The target was a protein tyrosine phosphatase from Candidatus Prometheoarchaeum syntrophicum.

Target sequence: MGITMNRLKNAMDIGIVCIDNTKLSPVAAVLFRSYALQSNIPKVRDIQFYDAGYKRGGEVANSAKGFLQTQGFGTTYMLESRRIDKQWIKSKDIILTMDKFIKRDIIYDYPLVHQDLKEKVFTLTEIAGIQEKIRDPGENYEEDLDSVFLLIDKCCKKIIKKLEQAN

The starting design was an 80-residue minibinder: DKRLKFLMILLALLQPQLPSALVVSAALAAADPSSPEGAAASARNRRKIIRIKVEISAVLNEMRDYLEEKAADDDDDDDD

This is the structural model for those sequences.
């Protein structure tokens, strides 16, 4: 089931979920904020982005901070990971996951909002219209994480454009 | 609470930078924006404004998430 145009038009709080909030979702949130704030559409400039992990990790990884610093962003506020919970999920208008397994786990692990979750939980790539898959290493070592960050960047651009088109 | 205080200090340091950068933006628009030097200065200032806005937004959202998490922890005590 695809995302409705009405949900895209009305979204103000967008959550971004990776495995443990140490690498991928911190980067995605910064990129989303940057592209949204540059939009010519006032409503899109007001959208807020929140990053979390399906699991709680530790500190935000230096690989994520390093990538963002090369893109010109400050990272001082990036300290600890956060885990999703029922209230966090409930408060988001759209939830974007790094892969289909996180999407499926959220939908099945929070049964009291199951029907509503299918309407608001999507992978980053399915909303962006990109067939390449984002591979999330979680706490595991990953040698070529910059290529994953660049794929996320591409997705962020396309998703912001989609949000603009709905408004 | 150490985390909330840290985030509040960061916000207090970030927020004044935005009006200052917007004043610079207005001054650059009034000068000679068509020259290569003027265009480069304007581009640098626009990037600075975006960076400041991104950081302010991030800090505010971290504060919101932290306060929501803290409120959830406190709800165990009471149903009066």
């Amino acid at each position: 089931m695809g995302i409705t145009m009405n949900r895209l038009k009305n979204a103000m709080d967008i959550g971004i979920v990776c495995i443990d909030n140490t690498k991928l979702s911190p980067v995605a949130a910064v990129l989303f904020r940057s592209y949204a704030l540059q939009s010519n559409i006032p409503k899109v400039r007001d959208i807020q982005f929140y990053d979390a992990g399906y699991k709680r990790g530790g500190e935000v990884a230096n690989s994520a901070k390093g990538f963002l610093q090369t893109q010109g962003f400050g990272t001082t506020y990036m300290l600890e990971s956060r885990r999703i919970d029922k209230q966090w999920i409930k408060s988001k208008d759209i939830i974007l996951t790094m892969d289909k397994f996180i999407k499926r786990d959220i939908i099945y692990d929070y049964p009291l909002v199951h029907q509503d979750l299918k309407e608001k939980v999507f992978t980053l790539t399915e909303i962006a219209g990109i067939q390449e898959k984002i591979r999330d290493p979680g706490e595991n070592y990953e040698e070529d994480l910059d290529s994953v960050f660049l794929l996320i960047d591409k997705c962020c651009k396309k998703i912001i454009k989609k949000l603009e088109q709905a408004n | 609470d150490k985390r909330l205080k840290f985030l509040m200090i960061l916000l207090a340091l970030l927020q004044p930078q935005l009006p200052s950068a917007l004043v610079v933006s207005a001054a650059l628009a009034a000068a000679d924006p068509s020259s290569p030097e003027g265009a480069a200065a304007s581009a640098r200032n626009r990037r600075k404004i975006i960076r400041i806005k991104v950081e302010i937004s991030a800090v505010l959202n971290e504060m919101r998430d932290y306060l929501e998490e803290k409120a959830a922890d406190d709800d165990d005590d009471d149903d009066d």

The site on the target combined a helical stretch (Arg33 to Gln38), a strand (Gln48 to Tyr50), a loop (Gly72 to Arg82) and an edge around Trp88. The binder met it mainly through its second helix, with support from its first. All structures and all gains, losses and neutral effects described here were computed, not measured.

The first mutant carried L10M in the binder's first helix, where Leu10 rested against the target's Thr76 and Tyr77. It was predicted to be a far worse binder. The binder adopted a different pose, with Met10 against the target's Ser34 and Leu37. The contacts did not explain why so conservative a mutation moved it, and the starting design remained the current lead.

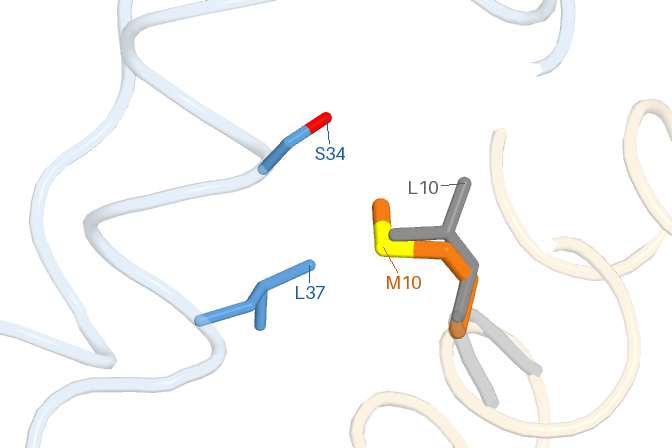
L10M, with the old binder laid onto the new pose, the old side chain gray, the new one orange and target Ser34 and Leu37 blue. Dashes in these pictures mark polar contacts in a single prediction; the text goes by what most predictions agree on, which may be fewer bonds.

In the second helix, I50T replaced an isoleucine lying against the target's Ser34, Leu37 and Gln38. According to the structural model, it greatly decreased binding, and it was dropped. No reliable pose emerged, but the smaller, more polar threonine presumably covered this helical patch poorly.

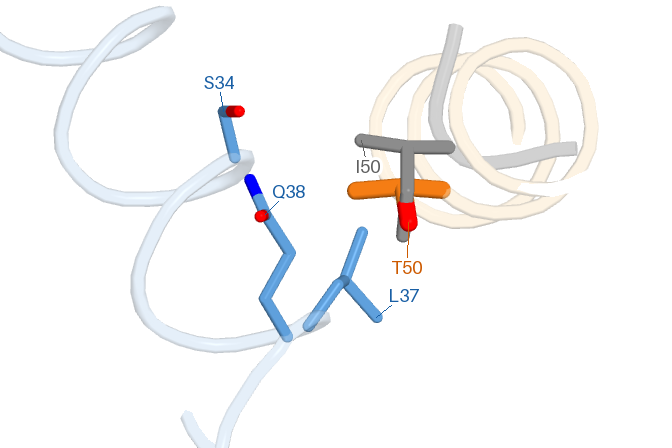
I50T laid onto the earlier pose, with target Ser34, Leu37 and Gln38.

Farther along that helix, E68R reversed the charge of a glutamate that only grazed the target's Ser91. Predicted affinity increased, and this mutant became the current lead. Arg68 settled against Ser91, its longer reach apparently outweighing the nearby positive charge of the target's Lys92. Among other shifts, binder Glu62 exchanged an unfavorable approach to target Asp51 for a salt bridge with Arg82, while binder Arg64 lost its bridge to Asp13.

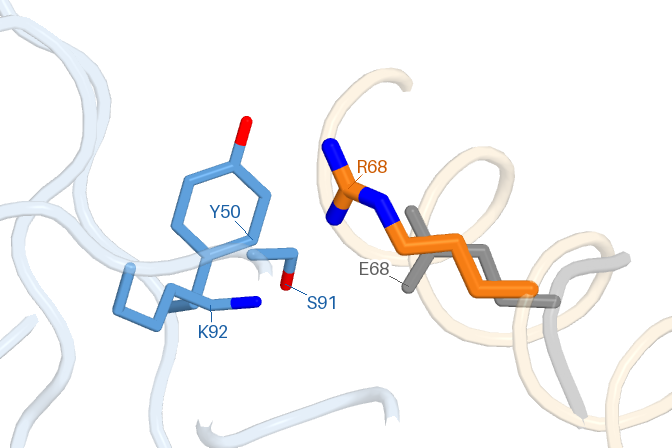
E68R with target Tyr50, Ser91 and Lys92.

The mutation A58D altered a second-helix alanine nestled against the target's Arg33 and Tyr77. The computed verdict was far worse, and alanine stayed. The mutant could not be placed with confidence. Although aspartate can pair with arginine, there was probably too little room here for a larger, charged group.

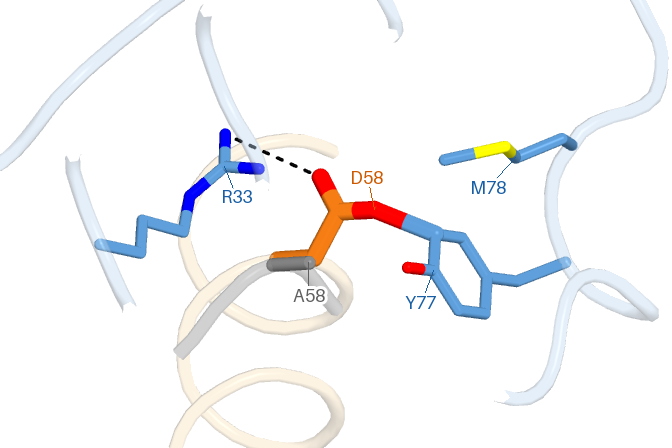
A58D with target Arg33, Tyr77 and Met78.

Next, S57Q replaced a second-helix serine hydrogen-bonded to the target's Gln48, while D80N altered the binder's terminal residue, which had no stable contact. The pair was probably neutral for predicted binding and was not kept. Gln57 lay against target Arg33 and Gln48 and bonded to the backbone of Phe49, perhaps trading one hydrogen bond for an equivalent one. Asn80 remained free.

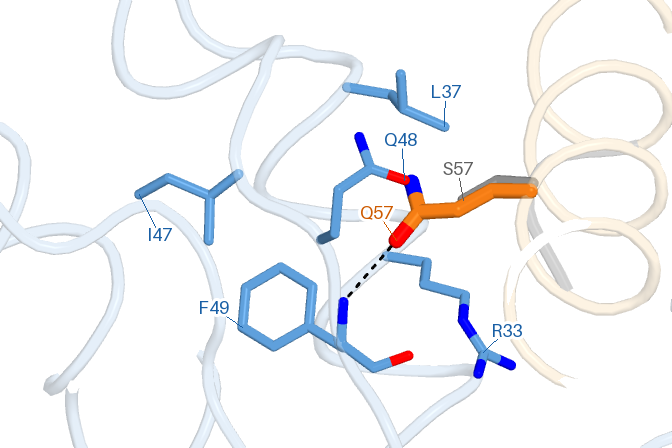
S57Q with target Arg33, Leu37, Ile47, Gln48 and Phe49.

Another mutant combined R3K, at a first-helix arginine near the target's like-charged Arg82, with D79N in the unengaged tail. Modelled binding was essentially unaffected, and neither mutation was retained. Lys3 formed a salt bridge with target Glu80 but remained near Arg82, and Asn79 merely brushed target Lys86. Keeping the positive charge likely preserved a similar balance of attraction and repulsion.

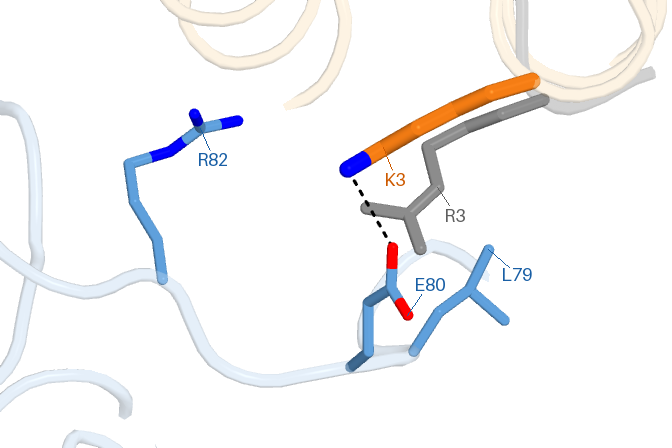
R3K with target Leu79, Glu80 and Arg82.

The second-helix mutations E55N and R64E came together. Binder Glu55 had lain against the target's Gly74 and bonded to its backbone, while binder Arg64 had lightly touched Gln48 and Tyr50. Predicted affinity decreased relative to the current lead, which stood. Asn55 kept the backbone bond and Glu64 bonded to Tyr50, but binder residues 57, 61 and 65 lost contacts with Gln48 or Tyr50. A looser fit along the strand may have been responsible, though neither mutation was isolated.

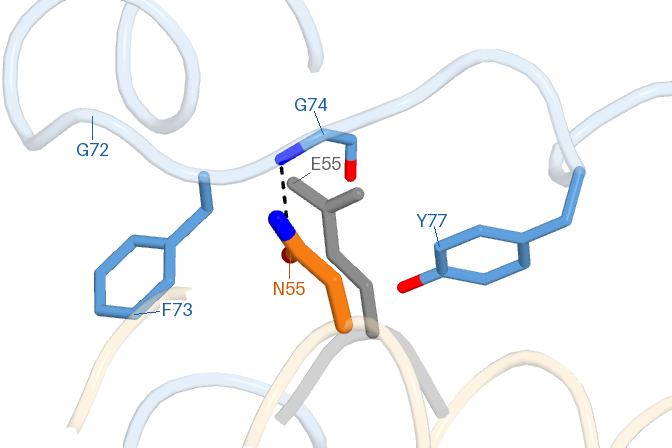
E55N with target Gly72, Phe73, Gly74 and Tyr77.

The pair A58G and N61A shortened two second-helix residues. Ala58 had sat against the target's Arg33 and Tyr77, while Asn61 had touched target Tyr50 and bonded to Gln48 and the Phe49 backbone. The prediction was better, and both mutations joined E68R in the current lead. Gly58 only skimmed its neighbors, and Ala61 kept just the Tyr50 contact. Binder Arg64 now leaned on and bonded to Gln48, which lost its bond to binder Ser57. Less bulk may have let the helix seat more comfortably, but the credit could not be divided.

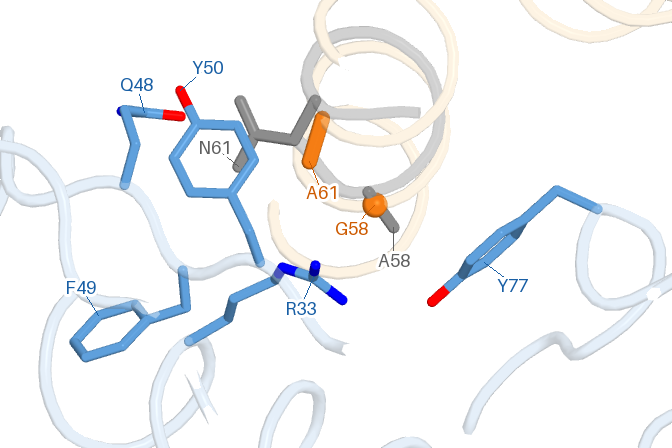
N61A and A58G with target Arg33, Gln48, Phe49, Tyr50 and Tyr77.

Then R64V removed the binder arginine that bonded to target Gln48 and lay across it and Tyr50. The mutant was predicted to be a far worse binder and was discarded. It had no dependable pose. Valine is short, lacks side-chain hydrogen bonding and suits helices less well, any of which could have contributed.

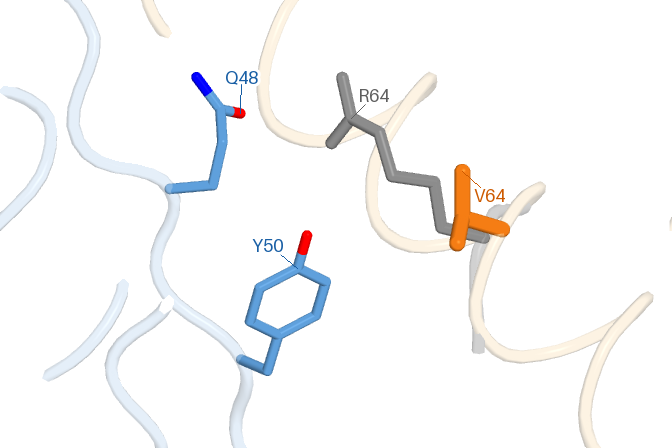
R64V laid onto the earlier pose, with target Gln48 and Tyr50.

The mutation E62N, at a second-helix glutamate paired with the target's Arg82, was combined with D80N in the free tail. In the model, binding was about the same, and the lead was unchanged. Asn62 only brushed target Tyr77 and Arg82, and Asn80 found no partner. New contacts from binder Arg3 to Leu79 and binder Leu7 to Tyr77 may have offset the lost salt bridge.

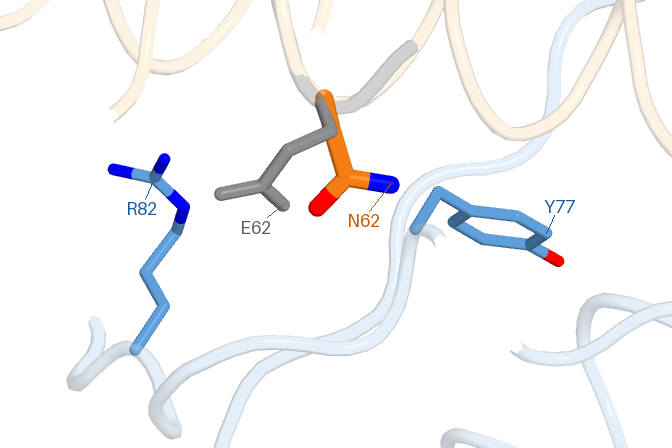
E62N with target Tyr77 and Arg82.

On its own, D79N neutralized a tail aspartate with no lasting target contact. Predicted affinity was maintained, and the mutation was not adopted. Asn79 was equally unengaged, which likely explained the result. A salt bridge between binder Arg3 and target Glu80 disappeared without evident cost.

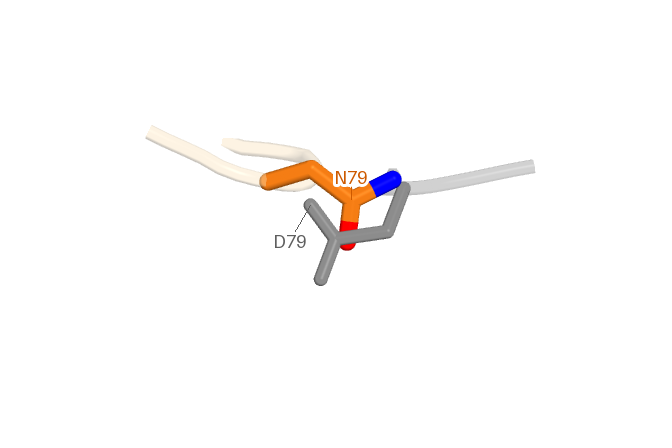
D79N, with no target residue close enough to draw.

At the end of the second helix, D77L made another noncontacting aspartate hydrophobic. The calculation showed no real difference, so aspartate stayed. Leu77 apparently had no target surface within reach, and loss of the same Arg3 bridge was again tolerated.

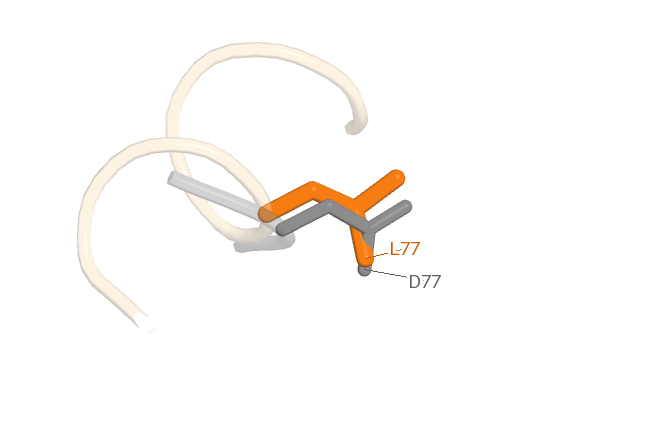
D77L, with no target residue near enough to show.

In the same helix, K53R changed a lysine that grazed the target's Leu37, and E55G removed a side chain resting on target Gly74 and Tyr77. Together they were predicted to be neutral and were not kept. Arg53 still grazed Leu37, while Gly55 scarcely reached Tyr77, suggesting that the glutamate's contacts contributed little.

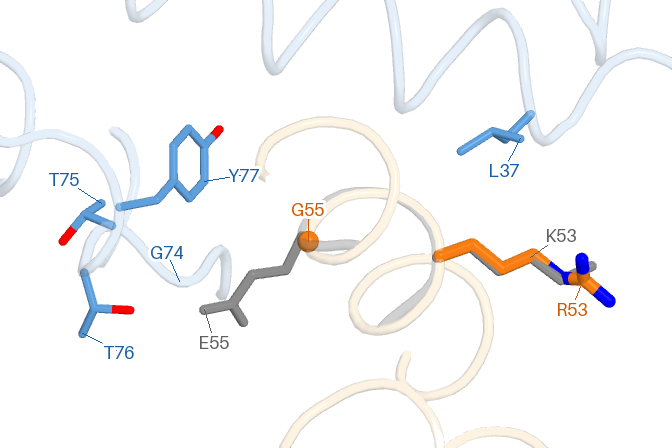
E55G and K53R with target Leu37, Gly74, Thr75, Thr76 and Tyr77.

The mutation S57Q returned alone, now replacing a serine that lay against the target's Arg33. According to the model, it left binding unaffected, and serine was retained. Gln57 and binder Lys53 both settled against target Leu37. Glutamine thus seemed able to find different neighbors here without net benefit.

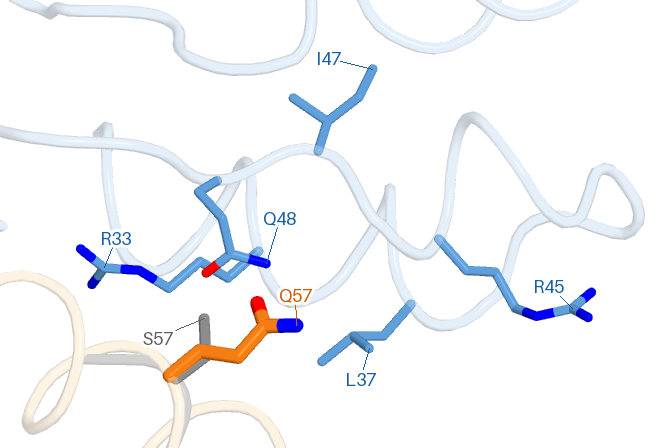
S57Q with target Arg33, Leu37, Arg45, Ile47 and Gln48.

Likewise, L10M was repeated in the current lead, where binder Leu10 still rested on target Thr76 and Tyr77. Predicted affinity was maintained, and leucine stayed. This time methionine kept both contacts. The intervening mutations may have anchored the pose well enough to tolerate a previously disruptive exchange.

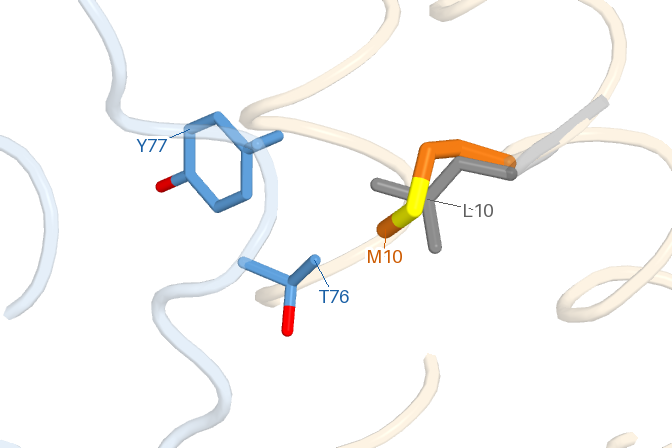
L10M with target Thr76 and Tyr77.

The best design overall carried A58G, N61A and E68R. It was predicted to be far better than the start and had a confidently modelled interface.

Final sequence: DKRLKFLMILLALLQPQLPSALVVSAALAAADPSSPEGAAASARNRRKIIRIKVEISGVLAEMRDYLREKAADDDDDDDD

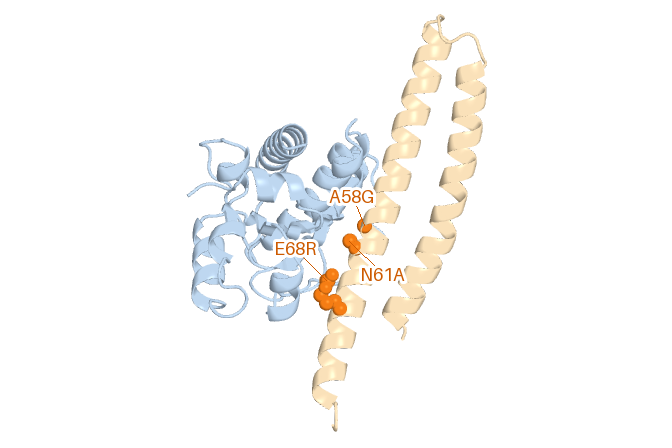
The final complex, with the target pale blue, the binder pale orange and the side chains that differ from the start as orange spheres.

For this target, the predictions favored a helix with small residues at its center and long polar side chains beyond them. Binder Gly58 and Ala61, tested only together, suited the surface around target Arg33, Tyr50 and Tyr77. Arginine was preferred at binder position 64, reaching Gln48 and Tyr50, and at 68, reaching Gln87 and Ser91. The binder's acidic Glu62, Asp65 and Glu69 paired with target Arg82, although the first appeared dispensable and the others were never varied.

Hydrophobic binder residues carried much of the remaining interface: Ile50 and Val54 against the target's helical stretch, and Phe6, Leu10 and Val59 against its loop. Of these, only Ile50 and Leu10 were probed. The predictions argued against threonine at binder position 50, aspartate at 58, valine at 64 and the combination of E55N with R64E, while methionine at 10 was tolerated only in the improved background. Mutations near the binder's acidic end offered no predicted gain.